# Substitutions at the interface of a minibinder with a FabA/FabZ dehydratase

The target was the β-hydroxyacyl-(acyl-carrier-protein) dehydratase, FabA/FabZ, from Brachyspira.

Target sequence: MSSIDYTIEEHTPDMFKAKIFISDNLFYFDGHFEKFKLLPAIAQIKIITDISKNVFHKELVVNKLLKLKFIDMILPNTNIFIECHLSDNIISFKIYDDNKKYSDGKVYFS

Starting minibinder sequence: QTPFEQFVELFNAAQENNYEIDLDLGKKSLSLKAKKEDSDDPDDNESLPEYDADAKGGKAAKKATFTIGGKTITVEFSAELLAAILKYLN

The predicted pose of the binder on its target:
């Protein structure tokens, strides 16, 4: 299983901005990711959840995904930013780079 | 192809076609809404009720059929699919 390389560029008790290299060797489905031409949307949610647990030191159990908008594809070997804001049980996220906005939405946890 | 892989393909299709997604794991409901106004496809969404109830998702697994970019994708919200999604995310 490969790990996600990321750097926290900014964080507060309720926000972080991470820079992430999306490697083509990610294994989220026992090798099935190697066959995809883009980072699957559900994998984006997993990455957000994993980083959020680490940065906010909270147990997160996803319950709802709301207003998920996938604007552009995230290709392997791309550097992206993930920006998350935590309020109560809701993480609002945006994924982008210098040129494009890739996705945004809300993750509700219980 | 497993149910989880079909579910992932639906999300990928939504990404490729600029759909907005609402997913409620407790209610086993999924809604896709085209972002652009030029689509009047009658099969392009199922309304997702907004509430935070626990996994009291009704009496049986629901099927939802979506047409995205001329392709038809069916997702069955079985207990097996729900468990796979939760294990993957958590």
């Amino acid at each position: 299983m490969s790990s996600i390389d990321y750097t926290i560029e900014e964080h507060t008790p309720d926000m972080f901005k991470a820079k992430i290299f999306i490697s083509d060797n990610l294994f989220y489905f026992d090798g099935h990711f190697e066959k995809f031409k883009l980072l699957p949307a559900i994998a984006q949610i997993k990455i957000i959840t994993d980083i959020s647990k680490n940065v906010f030191h909270k147990e997160l159990v996803v319950n709802k995904l709301l207003k998920l908008k996938f604007i552009d594809m995230i290709l392997p070997n791309t550097n992206i930013f993930i920006e998350c804001h935590l309020s109560d049980n809701i993480i609002s996220f945006k994924i982008y780079d210098d040129n494009k906005k890739y996705s945004d939405g809300k993750v509700y946890f219980s | 192809q497993t149910p989880f892989e079909q579910f992932v393909e639906l999300f990928n299709a939504a990404q490729e076609n600029n759909y907005e997604i609402d997913l409620d794991l407790g209610k086993k409901s999924l809604s896709l809404k085209a972002k652009k106004e030029d689509s009047d496809d009658p099969d392009d969404n199922e309304s997702l009720p907004e509430y935070d109830a626990d996994a009291k998702g009704g009496k049986a697994a629901k099927k939802a059929t979506f047409t995205i970019g001329g392709k038809t994708i069916t997702v069955e919200f079985s207990a097996e699919l729900l468990a796979a999604i939760l294990k993957y995310l958590n």

All structures were computer models, and all effects on binding were predicted from them rather than measured.

## The first strand and its flanking helices

The first step made Leu25→Val and Gly26→Ser in the binder's first strand. Leu25 lay against target Val62 and Asn63, and Gly26 grazed the latter. Once both were in the sequence, predicted affinity was lower, and the starting design remained the parent. Val25 kept a backbone hydrogen bond to target Asn63 but lost Val62, as did binder Leu89. Poorer packing in this arrangement may have been responsible.

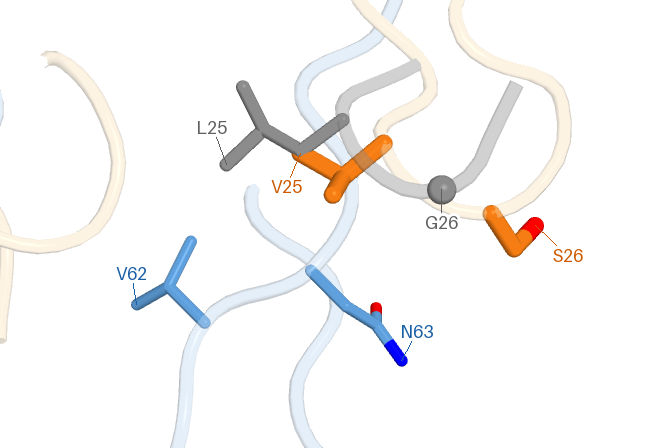
Leu25→Val and Gly26→Ser beside target Val62 and Asn63, with old side chains gray, new ones orange and target residues blue. The close-ups each come from a single predicted structure, whose polar contacts are dashed; the discussion ignores those that don't recur across predictions.

The next step combined Phe11→Leu, Asp24→Ser and Glu37→Lys. Phe11, in the first helix, touched target Ala41 and Ile42, Asp24 met target Lys64, and the loop residue Glu37 had no steady partner. Under these substitutions, the modelled interface became stronger, and this design became the parent. Leu11 only brushed target Ala41, but Ser24 hydrogen-bonded to the backbone of target Lys67, while binder Lys37 bonded to the backbone of target Ile71 and formed a salt bridge with Asp72. The strand settled differently, pairing Ile21 with target Phe70. The new polar contacts plausibly helped, although no substitution was tested alone.

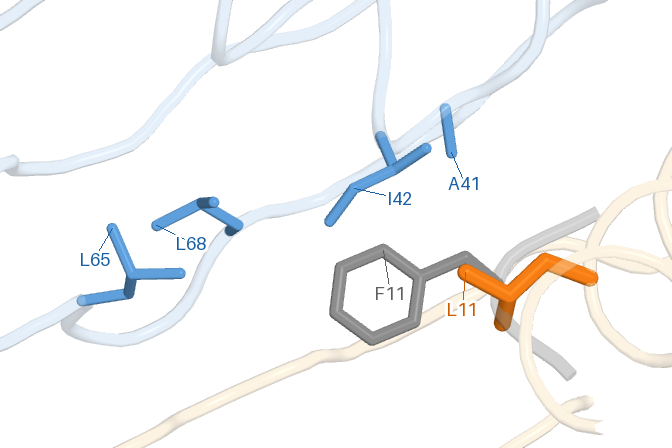
Phe11→Leu beside target Ala41, Ile42, Leu65 and Leu68.

Phe4→Trp, Glu20→Trp and Tyr88→Val followed. Phe4 touched target Ile42 and Glu20 target Ile71, while Tyr88, in the second helix, rested against target Phe29, Ile42 and Lys46 and bonded to the backbone of Tyr28. The set appeared to impair predicted binding severely and was discarded. Trp4 retained target Ile42 and Trp20 moved to target Lys69, but Val88 scarcely reached target Lys46. Losing tyrosine's ring and hydroxyl probably contributed.

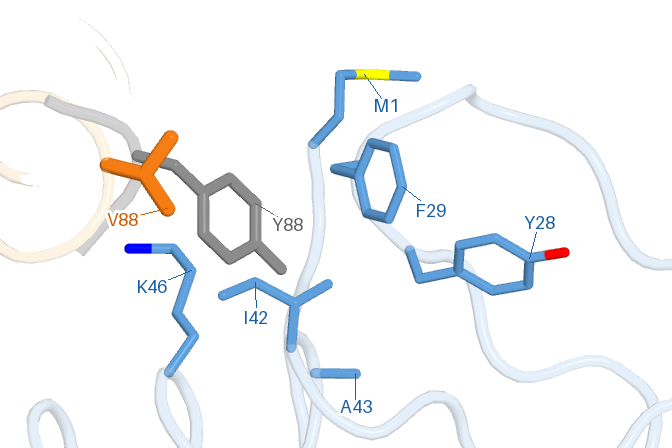
Tyr88→Val beside target Tyr28, Phe29, Ile42 and Lys46.

Leu23→Asn and Tyr88→Gln replaced the same tyrosine and a strand leucine that paired with target Leu68 and touched Phe70. With both in place, expected affinity was far lower, and the parent stood. No reliable pose emerged, so contacts could not explain the result, though polar amides may have suited these largely nonpolar sites poorly.

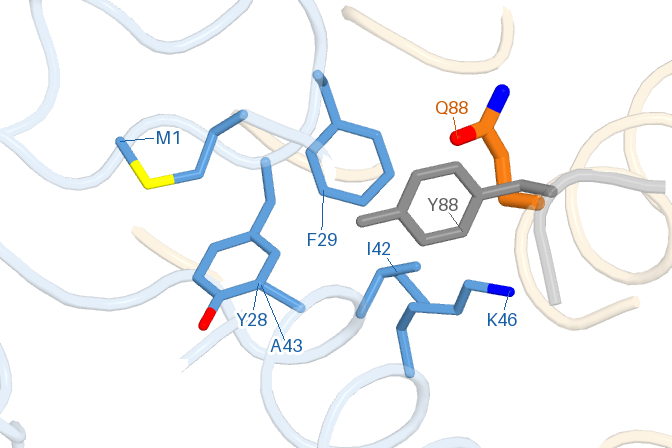
Tyr88→Gln with target Tyr28, Phe29, Ile42 and Lys46.

Gln1→Met and Ser24→Asp altered the binder's free amino terminus and the serine bonded to target Lys67. Under this pair, the computed interface became weaker, and neither was kept. Met1 found no partner, Asp24 returned to target Lys64, and the pose shifted, unpairing Ile21 from target Phe70. Aspartate's charged side chain cannot donate a hydrogen bond as serine's can, which may have let the strand slip.

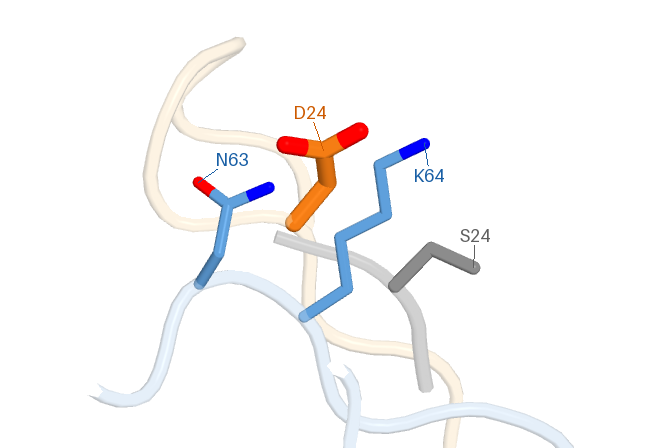
Ser24→Asp near target Asn63 and Lys64, with the old binder laid onto the new pose.

## The margins of the interface

Gly26→Ser was then made alone, where glycine lightly touched target Asn63 and Lys64. It appeared to improve modelled binding and was carried forward. Ser26 made the same faint contacts, leaving the gain unexplained, although serine may have steadied the strand by being less flexible than glycine.

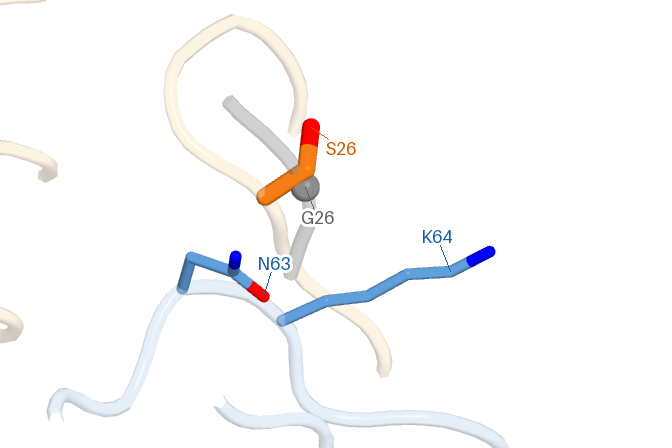
Gly26→Ser beside target Asn63 and Lys64.

Ser26→Thr added a methyl group to that lightly engaged residue. Once it was in the sequence, predicted affinity was essentially unchanged, and serine stayed. Thr26 sat more closely against target Lys64, suggesting that extra contact here was worth little.

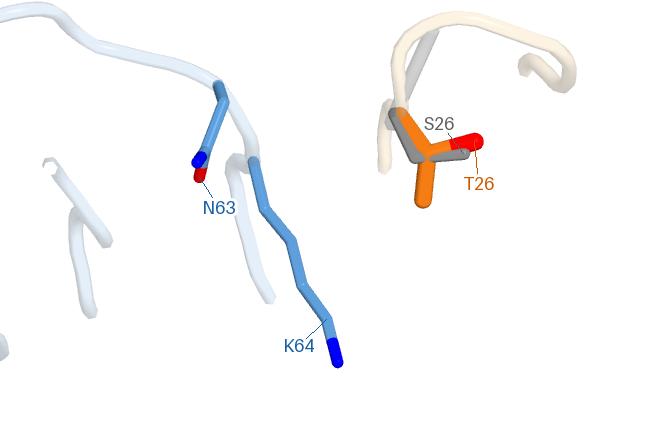
Ser26→Thr beside target Asn63 and Lys64.

Glu16→Arg and Lys27→Gln changed a first-helix residue lying against target Lys37 and Leu38 and a loop residue skimming target Asn63. Under them, the modelled interface became neither clearly stronger nor weaker, and the parent was retained. Arg16 and binder Asn12 reached target Phe36, while binder Asp22 lost its salt bridge to target Lys69. Gains and losses may have cancelled.

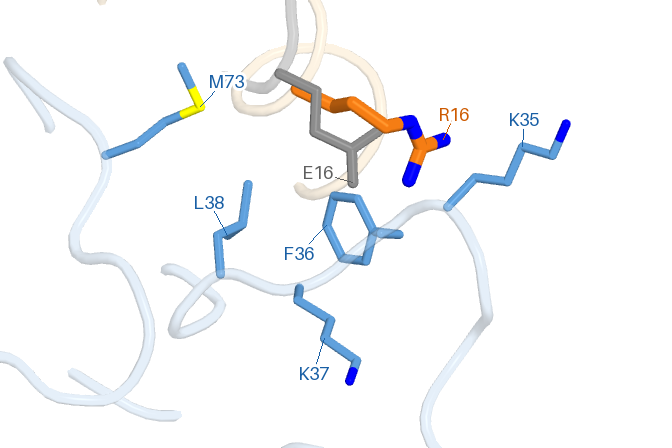
Glu16→Arg beside target Phe36, Lys37 and Leu38.

## Along the paired strands

The following step joined Leu11→Arg, Glu20→Lys and Leu25→Val. Leu11 grazed target Ala41, Glu20 touched target Ile71, and Leu25 paired with and leaned on target Leu65. The combination appeared to impair predicted binding greatly and was dropped. The binder could not be placed with confidence. Arginine's charge near a nonpolar surface was one possible cause, but it was not isolated.

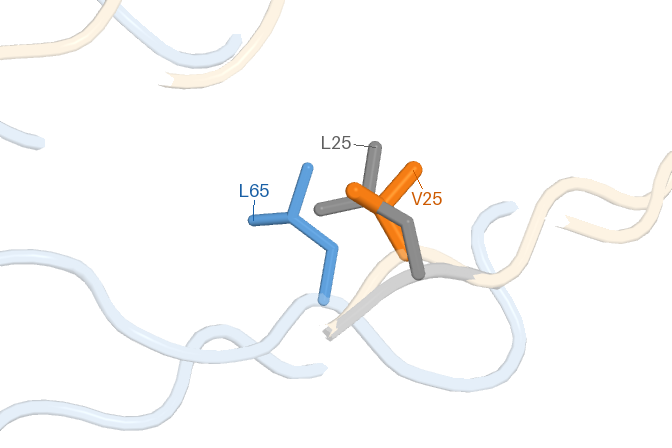
Leu25→Val with target Leu65.

Glu20→Trp and Ile21→Gln changed strand neighbours that rested on target Ile71 and Phe70, respectively. Once both were present, computed affinity was lower, and the parent stood. Both contacts survived, as did the backbone bond to target Phe70, so the cause was unclear. Glutamine may have been a poorer partner than isoleucine for the aromatic ring.

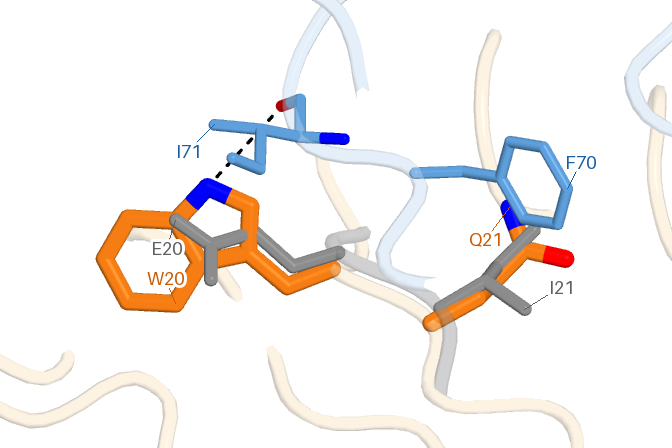
Glu20→Trp and Ile21→Gln beside target Phe70 and Ile71.

Ser24→Asp and Lys37→Glu restored the starting residues at binder positions that engaged target Lys67 and Asp72. Under these reversions, the predicted interface became much weaker, and they were rejected. The pose shifted, Asp24 again met target Lys64, and Glu37 had no steady contact. Repulsion from target Asp72 probably compounded the loss of serine's hydrogen bond.

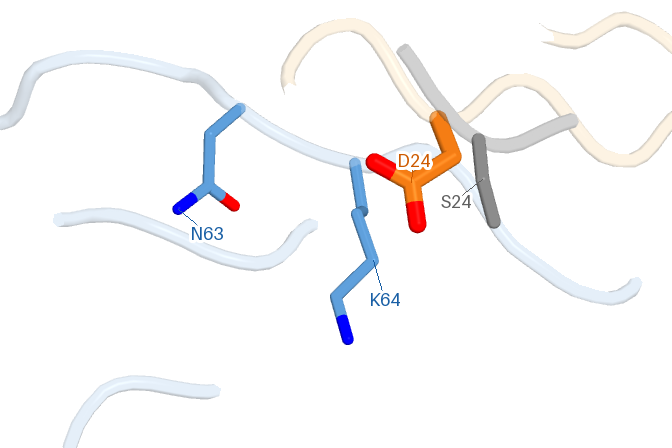
Ser24→Asp near target Asn63 and Lys64, with the old binder superposed on the new pose.

Leu23→Tyr enlarged the strand residue that paired with target Leu68 and touched Phe70. It appeared to impair computed binding and was not kept. Tyr23 preserved the pairing and contacted target Leu65, Leu68 and Phe70, but binder Asp22 lost its salt bridge. Despite its broader contact, the ring may have been too bulky for the strand to sit well.

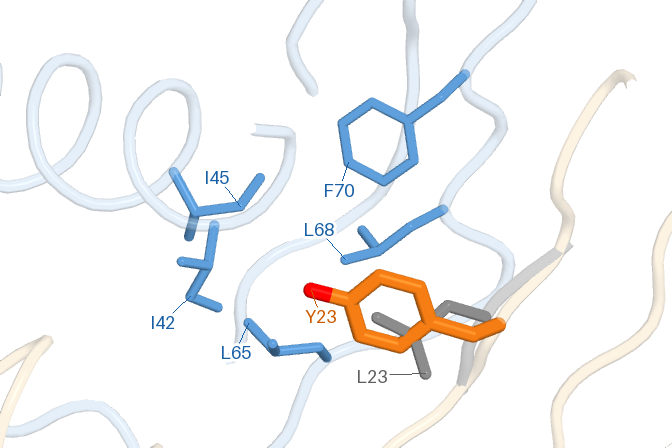
Leu23→Tyr among target Ile42, Ile45, Leu65, Leu68 and Phe70.

## The binding face and the fold behind it

Leu25→Val was next paired with Phe77→Ala. Leu25 lay against target Leu65, whereas Phe77, in the fourth strand, had no steady target contact. With both in the sequence, predicted affinity was higher, giving a new parent. Val25 kept leucine's packing and backbone bond, and Ala77 stayed out of contact. The contacts thus offered no explanation, though valine's preference for strands or repacking within the binder could have helped.

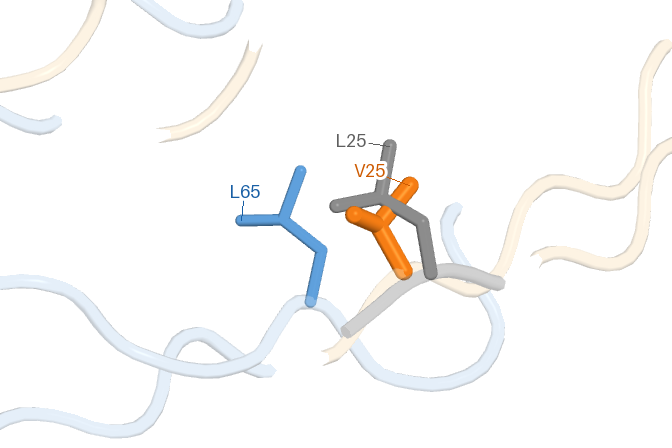
Leu25→Val beside target Leu65.

Ala14→Leu and Leu82→Val changed a residue in each binder helix, neither in steady contact with the target. Under them, the modelled interface became stronger, and both were carried forward. The new side chains did not engage the target either, so the effect was presumably indirect, perhaps through the seating of the helices.

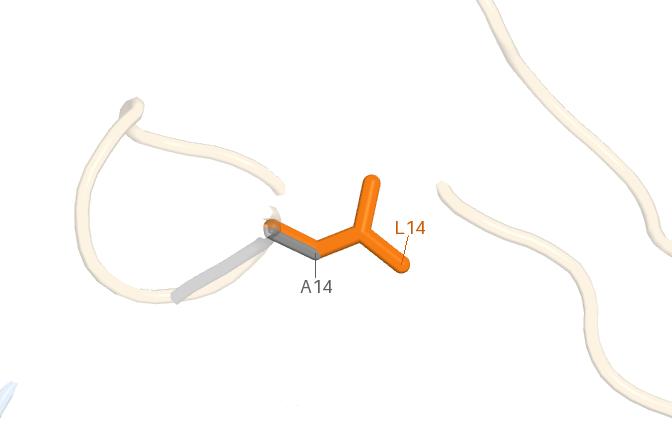
Ala14→Leu, with no target residue near enough to be drawn.

## The helix ends and the central strand

Leu23→Ile, Ser26→Gln and Tyr88→Met came together. In this parent, Leu23 paired with target Lys67 and Leu68, Ser26 brushed target Asn63 and Lys64, and Tyr88 touched target Ile42 and Lys46. The set appeared to impair predicted binding and was discarded. Ile23 added contact with target Phe70, Gln26 settled against target Lys64 and Met88 reached target Phe29, while binder Glu16 lost target Leu38. These contacts did not readily account for the decline.

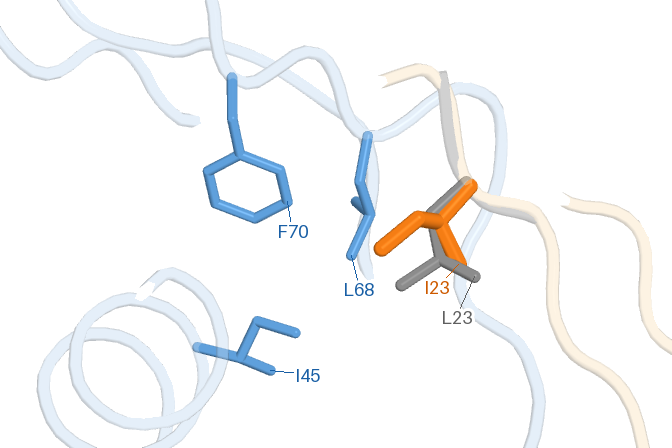
Leu23→Ile beside target Ile45, Leu68 and Phe70.

Ser24→Asn and Lys37→Glu replaced the binder residues bonded to target Lys67 and to target Ile71 and Asp72, respectively. Once they were introduced, expected affinity was far lower, and the parent stood. Asn24 kept its hydrogen bond, but Glu37 lost both partners. Together with the earlier reversion, this implicated the charge at binder position 37, although position 24 changed on both occasions.

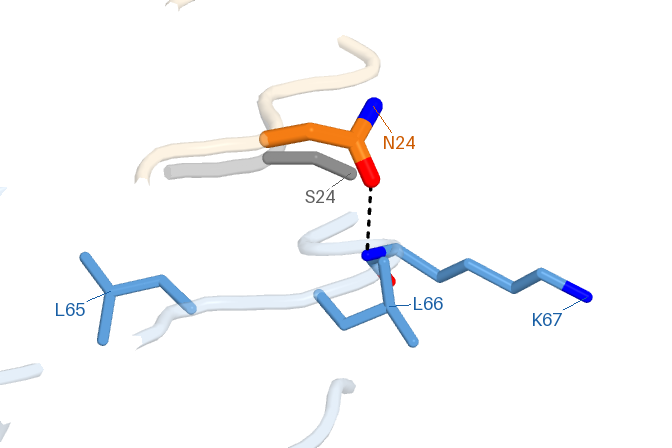
Ser24→Asn beside target Leu65, Leu66 and Lys67.

Another step made Gln15→Met, Leu23→Tyr and Asn90→Leu. Gln15, in the first helix, hydrogen-bonded to the target backbone at Leu39 and Ala41, the terminal Asn90 did so at target Val62, and Leu23 paired with the target strand. Under these substitutions, the computed interface became weaker, and none was kept. Met15 moved to target Phe70, Asp72 and Met73, Tyr23 lay against target Leu68 and Phe70, and Leu90 bonded through its backbone to target Lys46. Losing the amide hydrogen bonds may have mattered, but Leu23→Tyr had been unfavorable by itself.

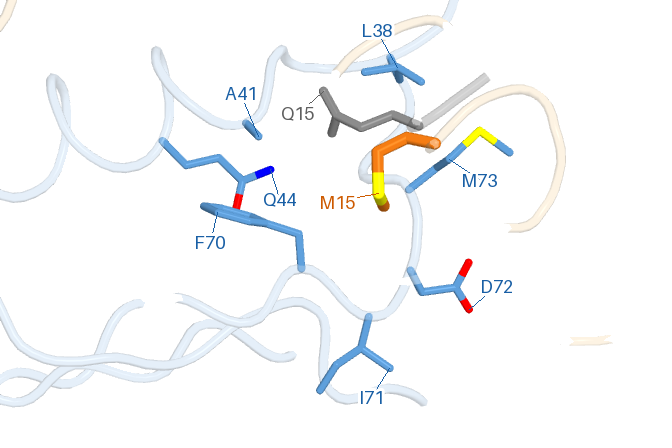
Gln15→Met among target Leu38, Ala41, Phe70, Asp72 and Met73.

Leu89→Ser shortened a second-helix residue nestled among target Ile45, Lys46, Val62 and Leu65. It appeared to have little effect on predicted binding, and leucine stayed. Ser89 still touched target Val62, and its backbone bonded to target Thr49, while that of Asn90 gained bonds to target Lys46 and Lys53. These may have offset the lost packing.

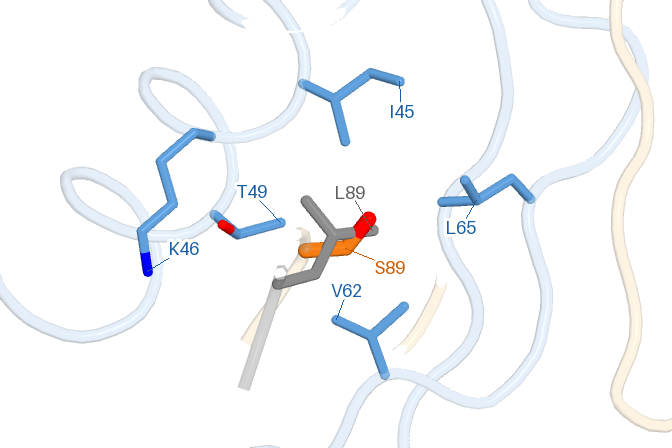
Leu89→Ser among target Ile45, Lys46, Thr49, Val62 and Leu65.

## The interface as a whole

The best design carried Phe11→Leu, Ala14→Leu, Asp24→Ser, Leu25→Val, Gly26→Ser, Glu37→Lys, Phe77→Ala and Leu82→Val. Its interface was modelled with confidence, and its predicted binding was far better than that of the starting design.

Final sequence: QTPFEQFVELLNALQENNYEIDLSVSKKSLSLKAKKKDSDDPDDNESLPEYDADAKGGKAAKKATFTIGGKTITVEASAELVAAILKYLN

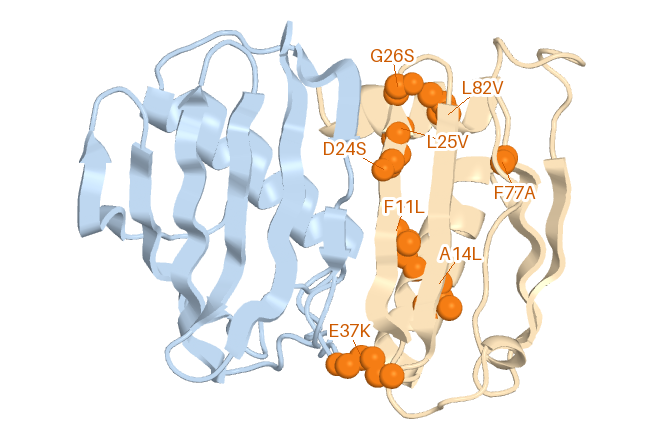
The final complex, with the target pale blue, the binder pale orange and side chains that differ from the start as orange spheres.

The predictions favored a binder strand paired with the target backbone from Leu65 to Phe70, carrying aliphatic side chains at Ile21, Leu23 and Val25. Polar contacts accompanied this pairing: Asp22 with target Lys69, Ser24 with the backbone of target Lys67, and a positive residue at binder position 37 with target Asp72. Alongside the strand, Phe4, Val8 and a large aromatic at position 88 covered target Ile42, while the amide of Gln15 bonded to the neighbouring target backbone. Serine or threonine suited position 26, position 89 tolerated serine, and substitutions away from the interface also helped.

The predictions disfavored acidic residues at binder positions 24 and 37 and tyrosine at 23. On the evidence of combined substitutions only, they also argued against polar amides at 21 and 23, arginine at 11 and replacement of Tyr88. Preserving the strand pairing and its polar anchors was generally favored over adding contact with larger side chains.